The chain of this target ends in a tryptophan, and that large aromatic ring sits at one edge of the surface a binder has to cover. The target is a peroxiredoxin from unclassified bacteria, a member of a family of enzymes that break down peroxides, and the sequence shown may be only one domain of it. Everything said here about structure, binding or success comes from computational prediction, and nothing has been measured.

Target sequence: MGKPANSLFINLISAAPENTGKALRAGRKFLGAGWQVTLSINVEAVRILDPGIGNQLCPVAGKPVADLLRAFQAEGGQVLVGAECLKLAGLGPEHLFTDMRIAKFPLIEEALSVPGVVTLTW

The tryptophan is W122, at the end of a target strand that runs through V118, T119, L120 and T121. Beside that strand lie helices carrying F30 and A33, along with a positively charged group, K22, R25 and K29, and one acid, E18. The loop residues N6 and W35 mark the far side of the site.

The binder is a minibinder of 87 residues.

Starting design: GRPVYFLIVRRGGHSEAYRLDVDEDDDDAEEEIARIQRDAYRDSDAYAFGRADDPDSPAFREAVRILADLFGDFDDDDFDDFFRFRR

Predicted structure:
């Protein structure tokens, strides 16, 4: 039993409901298949952490994007958030969900250095 | 082998998958990748831009299968055909 689980890294950079909905559905599908999944929320995507945006209905899923994100975490997904992007969007640490981490370069490098990692960008 | 970059788009109610001819070692690779992402975002209903270290790995093949199932529009054999190099 020495082989590690397959690993997916999702770089979410758009706050558009279509992109966020598709990315989270993909992440949850991979989690259900036994993959480790890391979701990096960067650039414009950090805006989904604003309740005014994240609580809006995602047409792709028929649910708020924030609910999809909570389900992703409950299913074992790891979430990293870009600190500079968060600040530029006028958001702060109080907008992070429980267990979200600030994306520091060593954490990103570690995730991307996993052998066989597959990355997706939305 | 060198990493593979790929793009999955939805156009006209169908999903299409493209293997991209991108060499990470080219001086303009980062700019070309950014341009492809912008064009895909502008021109499609949905997309996934991806990278895998080893296109021959079981992990990559499983990832492709999961994505094909998620998007639901591919013929049974289309995904293998779509990942042939387009040069």

In its modelled complex, strand 3 of the binder lines up with the target's strand: F49 pairs backbone to backbone with T121, and R51 does the same with T119. Helix 2 of the binder lies across the target's helices. Its A63, I66 and L67 meet F30, its E62 reaches N6 and W35, its D69 forms a salt bridge with K29, and its F71 rests against K22 and W122. This design is the first current lead.

The first round combines D45P, E62Y and F71L. D45P/E62Y/F71L is predicted to be strongly deleterious, so the current lead stays as it is. In the lead, D45 on strand 3 only grazes the target's E18, E62 hydrogen-bonds to N6 and W35, and F71 covers K22 and W122. The model of the variant is too uncertain to show what replaces these contacts. One plausible factor is the loss of F71's aromatic ring beside W122, but the three mutations can't be separated.

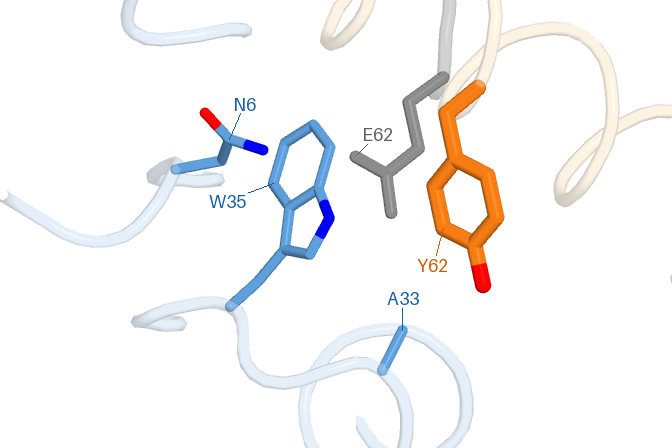
Close-up of E62Y, with the old side chain in gray, the new one in orange and the target's N6, A33 and W35 in blue. Here and below, any dashes link polar atoms that lie close in one sampled model; only those that persist from model to model count as bonds in the text.

The next round tries A46E/A52I/A63F, which puts larger side chains at three alanines. The combination is predicted to be deleterious, plainly though not drastically. On strand 3, A46 touches E18 and A52 lies near V117 and V118; on helix 2, A63 nestles against F30, W35 and V118. The new contacts can't be read with confidence. E46 would bring a negative charge towards the target's own acid, E18, which may contribute, but the blame can't be assigned to one mutation.

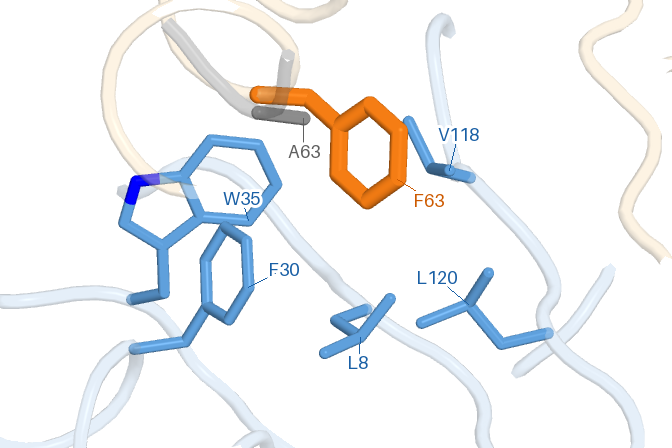
Close-up of A63F with the target's L8, F30, W35, V118 and L120.

L67P comes next, a single mutation in the middle of helix 2. It is predicted to be strongly deleterious. L67 is a greasy side chain resting on the target's F30 and L120, and no reliable arrangement is predicted once it is gone. Proline fits poorly inside a helix, so the likely cost is to the helix itself as well as to the contact.

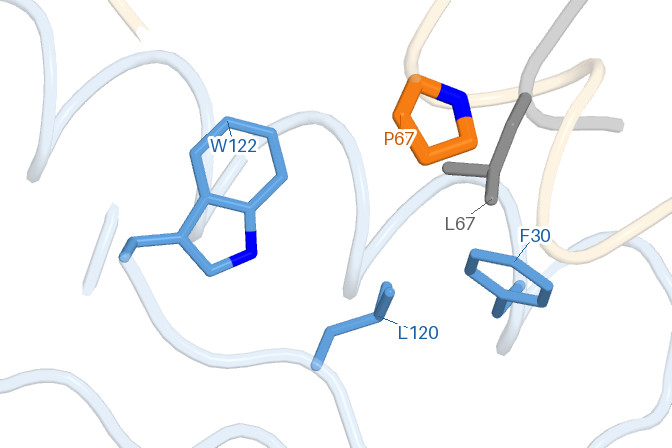
Close-up of L67P with the target's F30, L120 and W122.

Proline is then placed on strand 3, as A48P. This too is predicted to be strongly deleterious, and the current lead is unchanged. A48 is a small residue that sits against W122, between neighbors that hold the strand to the target. The variant's own contacts are not predicted with confidence. Proline lacks the backbone NH that strands use for pairing, which probably disturbs this stretch.

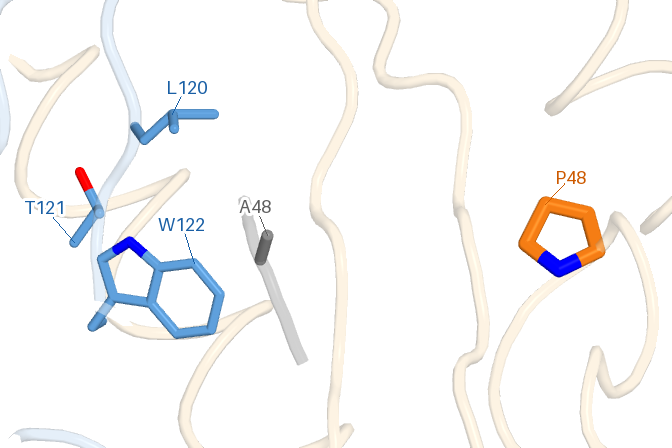
Close-up of A48P, laid onto the earlier design's pose, with the target's L120, T121 and W122.

One residue along, F49R swaps an aromatic side chain for a long, charged one. The prediction is again strongly deleterious. F49 pairs with T121 through its backbone, a contact that any residue other than proline could in principle make. The side chain has no listed contact of its own, and the variant has no dependable model, so the contacts don't explain why arginine fares so badly here.

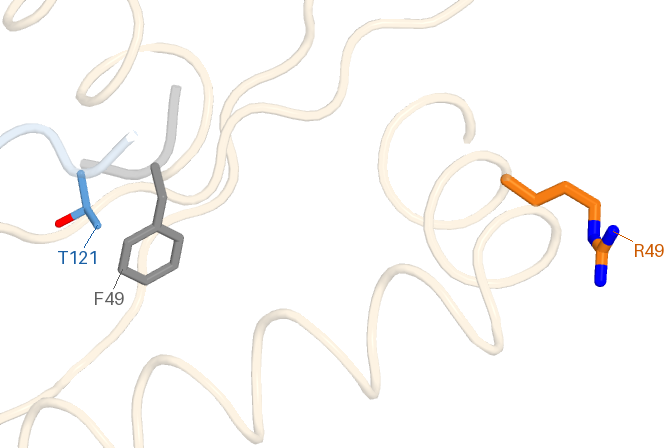
Close-up of F49R, laid onto the earlier design's pose, with the target's T121.

Back on helix 2, I66W is tested alone. It is predicted to be strongly deleterious. I66 fills a space bordered by K29, F30 and W35 of the target. Tryptophan is also hydrophobic but much larger, and a likely reading is that it doesn't fit in the room available, although the variant's placement is too unsure to confirm this.

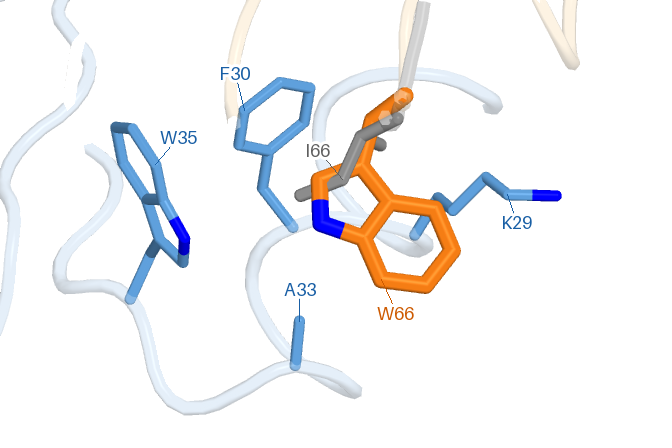
Close-up of I66W with the target's K29, F30, A33 and W35.

The following round makes three changes, H14N/D45G/R51D. Together they are predicted to be strongly deleterious. H14, on strand 2, has no steady contact with the target, and D45 only brushes E18, whereas R51 pairs through its backbone with T119. How the variant sits is unclear. R51D reverses a charge on the pairing strand and D45G may loosen the same strand, but the round can't say which matters.

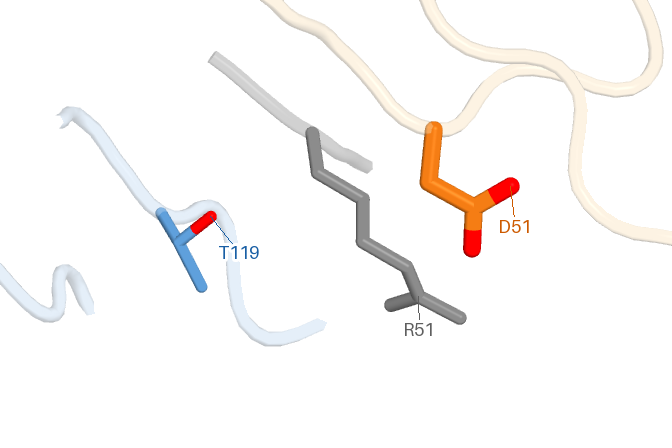
Close-up of R51D, laid onto the earlier design's pose, with the target's T119.

Y41R/E62Q/D77R is another triple, spread over three helices. It is predicted to be beneficial, and all three mutations are carried forward in a new current lead. Y41 gives up a hydrogen bond to the target's S14, and R41 makes only slight contact with I13. Q62 keeps its hydrogen bond and packing with W35 but no longer bonds to N6. Position 77 has no steady contact before or after. Elsewhere, A59 now meets W35 and L70 meets K29, while I66 moves off W35. These modest shifts don't account for the gain, and no single mutation can claim it.

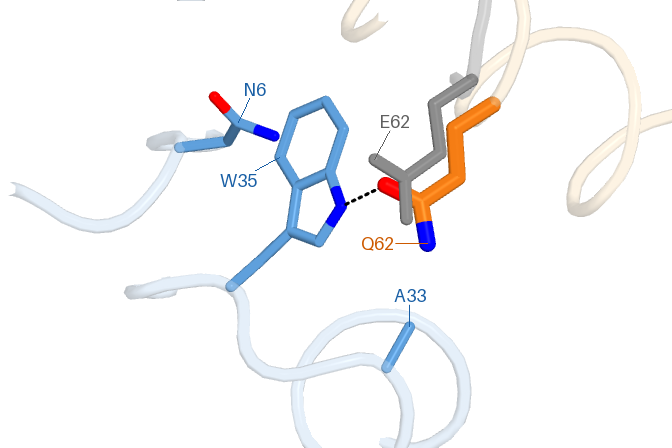
Close-up of E62Q with the target's N6, A33 and W35.

Against this lead, the next round tries A46R/A59W/D69Y. The set is predicted to be strongly deleterious. R46 gains a salt bridge with E18 but also brings its positive charge close to K22. W59, on helix 2, still touches N6 but loses W35, despite being far larger than alanine. Y69 packs against K29 where D69 had formed a salt bridge. Losing that pairing of opposite charges is a reasonable suspect, though the three effects remain entangled.

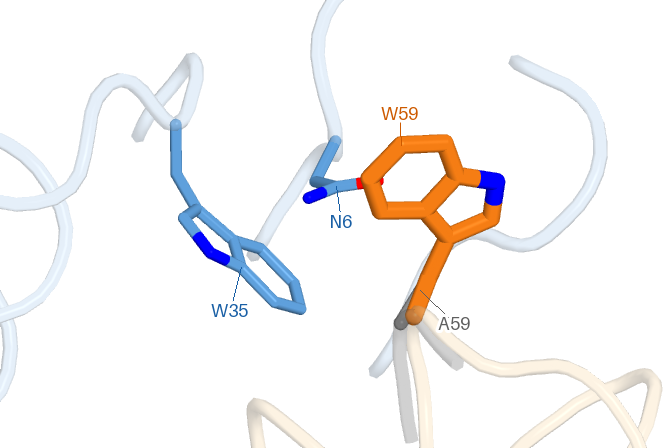
Close-up of A59W with the target's N6 and W35.

A46R returns in new company, as A46R/Q62L/A63S. The prediction is strongly deleterious once more. In the lead, A46 sits on E18 and K22, Q62 hydrogen-bonds to W35, and A63 packs against F30 and W35. None of the replacements can be placed reliably. Leucine can't make the side-chain hydrogen bond that glutamine offers W35, which may be part of the cost, but the round doesn't isolate it.

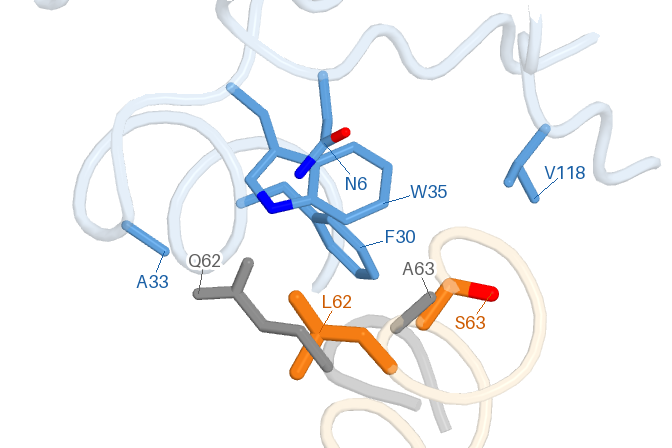
Close-up of A63S and Q62L with the target's N6, F30, A33, W35 and V118.

I66A takes the isoleucine of helix 2 down to a small side chain. It is predicted to be strongly deleterious. In the current lead, I66 packs against the target's K29 and F30, and the variant yields no trustworthy pose. Alanine probably leaves part of that space empty. Set beside I66W, this suggests a site sensitive to size in both directions.

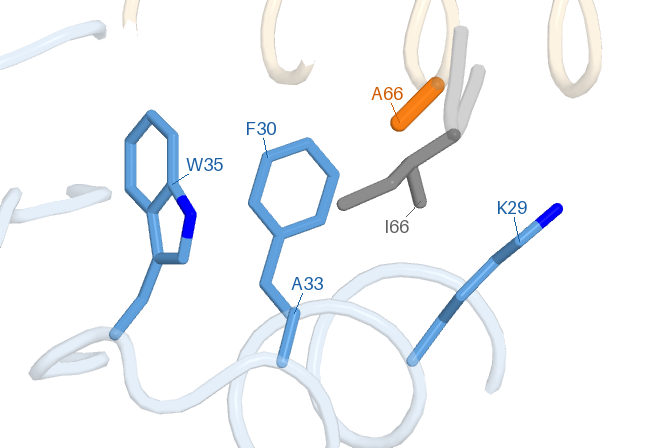
Close-up of I66A with the target's K29, F30, A33 and W35.

Strand 3 is revisited with A48T, a modest increase in size that adds a hydroxyl. This mutation is predicted to be beneficial, and T48 joins the current lead. A48 could only pack against W122. T48 keeps that packing, and its side chain adds hydrogen bonds to the backbone of T121 and to W122. Because the mutation is made alone, the gain belongs to it, and the added polar contacts are the likely source.

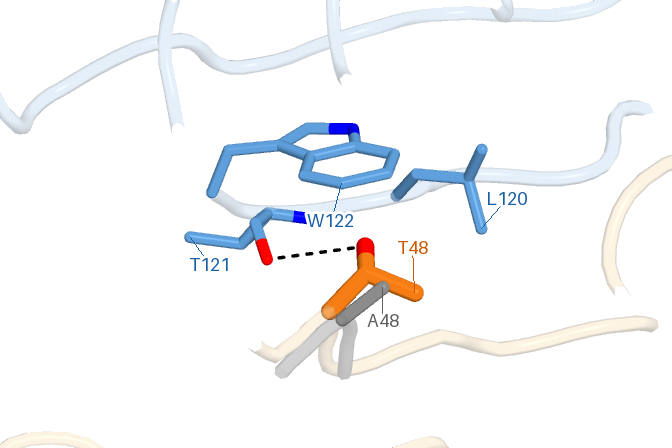
Close-up of A48T with the target's L120, T121 and W122.

F71Y adds a hydroxyl to the phenylalanine near the end of helix 2. It is predicted to be strongly deleterious. F71 packs against K22 and W122; Y71 stays on K22 and hydrogen-bonds to W122, but is no longer listed as packing on it. Around it, T48 loses its bond to the backbone of T121, L67 leaves F30, and A46 leaves K22. The extra polar group seems to cost more than its new bond returns, perhaps by upsetting these neighbors.

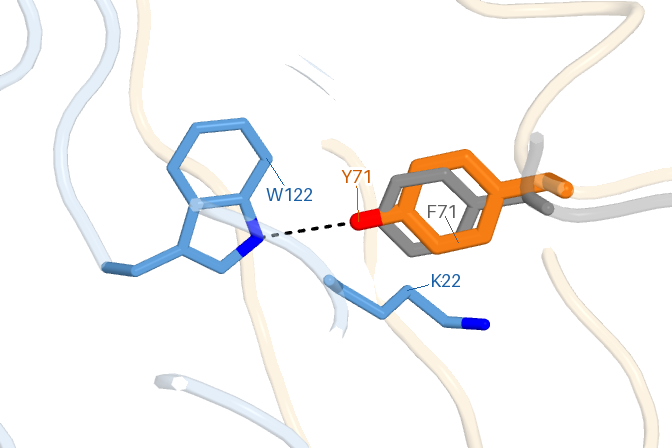
Close-up of F71Y with the target's K22 and W122.

T48I then replaces the new threonine with a side chain that is also branched but wholly hydrophobic. It is predicted to be strongly deleterious, and T48 stays. I48 packs against both L120 and W122, yet it can't form either of threonine's hydrogen bonds. F71 also loses its contacts with K22 and W122, while Q62 picks up a bond to N6. The missing polarity is the simplest explanation: more greasy contact at position 48 doesn't make up for it.

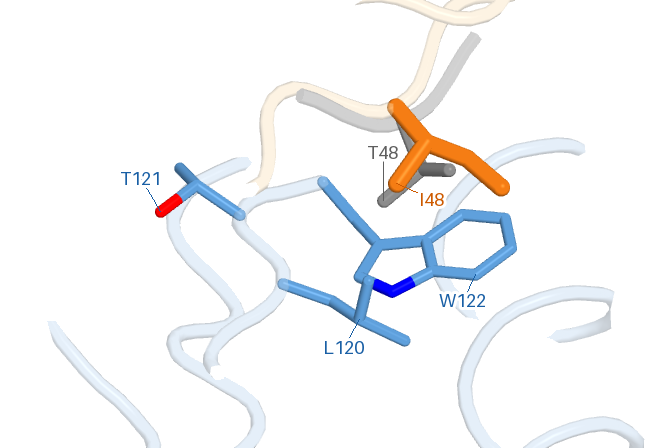
Close-up of T48I with the target's L120, T121 and W122.

R51S tests the strand position opposite T119 by itself. It is predicted to be deleterious, by a clear but not extreme margin. S51 preserves the backbone pairing and even adds hydrogen bonds to T119, one of them from its backbone. Meanwhile T48 loses its bond to W122. On paper the local contacts improve, so they don't explain the result.

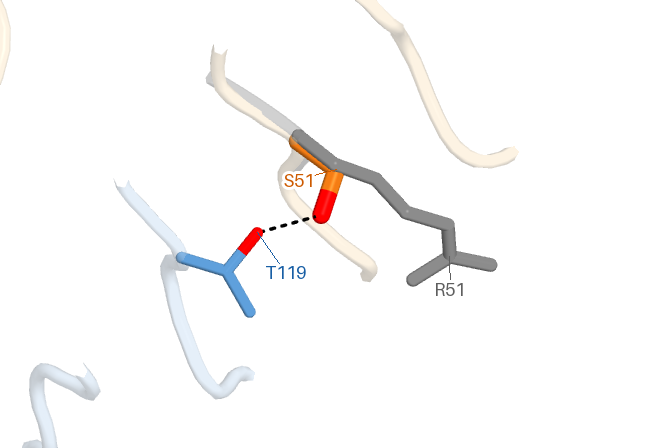
Close-up of R51S with the target's T119.

I66L is the gentlest change yet at position 66, since leucine matches isoleucine in size and greasiness. Even so, it is predicted to be deleterious, though less severely than tryptophan or alanine. L66 keeps K29 and F30 and also reaches A33. As the contacts are no poorer, the reason may lie in the different branching of the side chain, but that is only a guess.

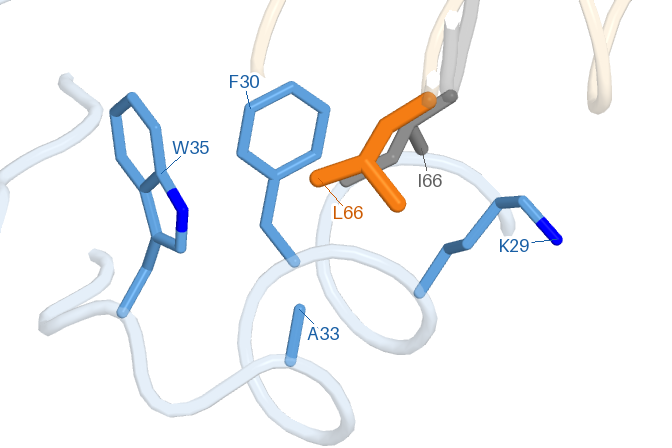
Close-up of I66L with the target's K29, F30, A33 and W35.

The next combination is R10Y/A52F/L67Q, touching strand 1, strand 3 and helix 2. It is predicted to be strongly deleterious. R10 and A52 lie at the margins, near K22 and near V117 and V118 respectively, while L67 packs squarely against F30 and L120. The variant's interface can't be modelled with confidence. Putting a polar glutamine among these hydrophobic residues is a likely problem, but the other two mutations may share the blame.

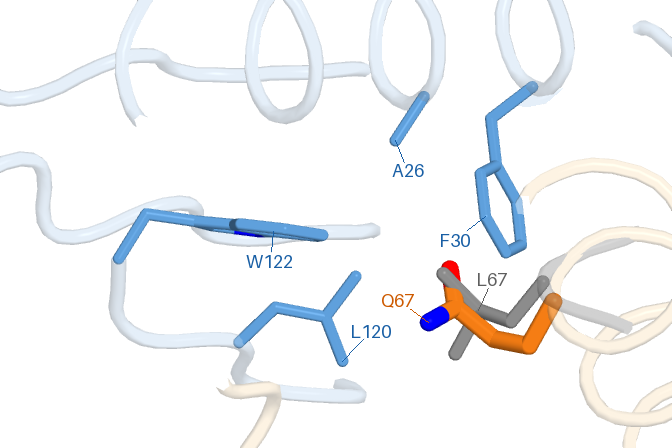
Close-up of L67Q with the target's A26, F30, L120 and W122.

D53T sits in the loop just after strand 3. It is predicted to be neutral, so D53 is kept. D53 barely meets G116 and V117. T53 does much more on paper: its side chain hydrogen-bonds to the backbone of both, it packs against G116, and its backbone pairs with V117. None of this registers as a gain, and the contacts don't say why.

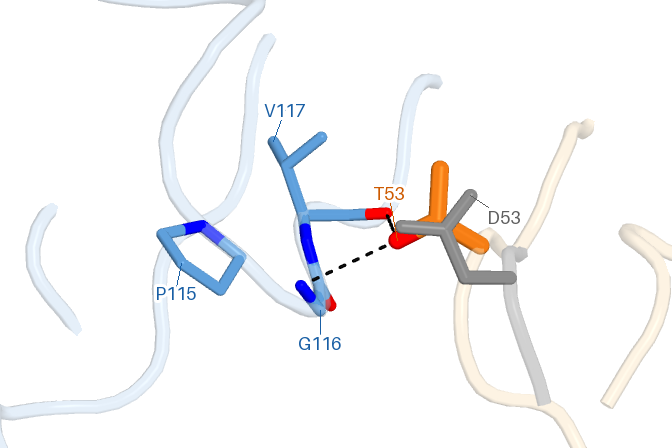
Close-up of D53T with the target's P115, G116 and V117.

L70E exchanges a hydrophobic residue on helix 2 for an acid. It is predicted to be beneficial, and E70 enters the current lead. L70 packs against K22, R25, A26 and K29. E70 stays on the first three and forms salt bridges with K22, R25 and K29, while its backbone hydrogen-bonds to K22. R10 also gains a salt bridge with E18, though it now lies close to K22, and D45 comes near E18, both pairs of like charge. With only one mutation made, the gain is its own, and matching a negative charge to three positive ones is the probable reason.

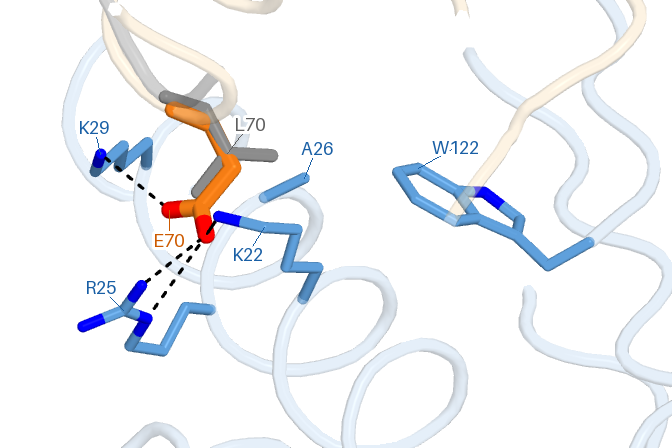
Close-up of L70E with the target's K22, R25, A26, K29 and W122.

That lead is the best design overall. It carries Y41R, E62Q, D77R, A48T and L70E, and is predicted to be far better than the starting design, with an interface modelled confidently.

Final design: GRPVYFLIVRRGGHSEAYRLDVDEDDDDAEEEIARIQRDARRDSDAYTFGRADDPDSPAFRQAVRILADEFGDFDDRDFDDFFRFRR

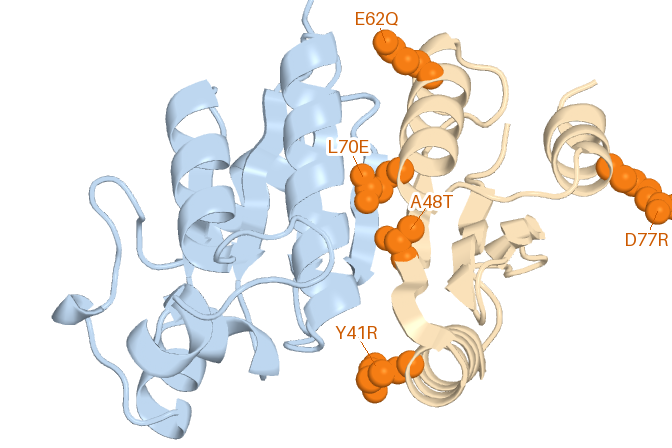
The whole final complex, with the target in pale blue, the binder in pale orange and the side chains that differ from the start as orange spheres.

Taken together, the predictions favor a binder that covers this site with a pairing strand and a helix. On the strand, F49 and R51 pair with T121 and T119, and the replacements tried there all do worse, even where the pairing survives. Position 48 favors threonine, small enough to sit on W122 and polar enough to bond to it and to the backbone of T121; alanine is weaker, and isoleucine and proline are much worse.

On the helix, position 66 favors isoleucine over anything larger, smaller or differently branched. Position 67 favors leucine against F30 and L120, with proline clearly disfavored and glutamine doubtful, having been tried only in company. Position 71 favors phenylalanine over tyrosine, and probably over leucine. Position 70 favors glutamate, which answers K22, R25 and K29, and D69 probably helps through its own salt bridge with K29. Glutamine at 62 suits W35, but its benefit arrives with two other mutations.

The alanines at 46, 59 and 63 are best left small for now: every change there comes in a losing combination, so the evidence is suggestive only. Above all, the predictions advise against proline within the strand or the helix, against assuming that a bigger side chain fills the site better, and against counting new contacts as proof of a gain.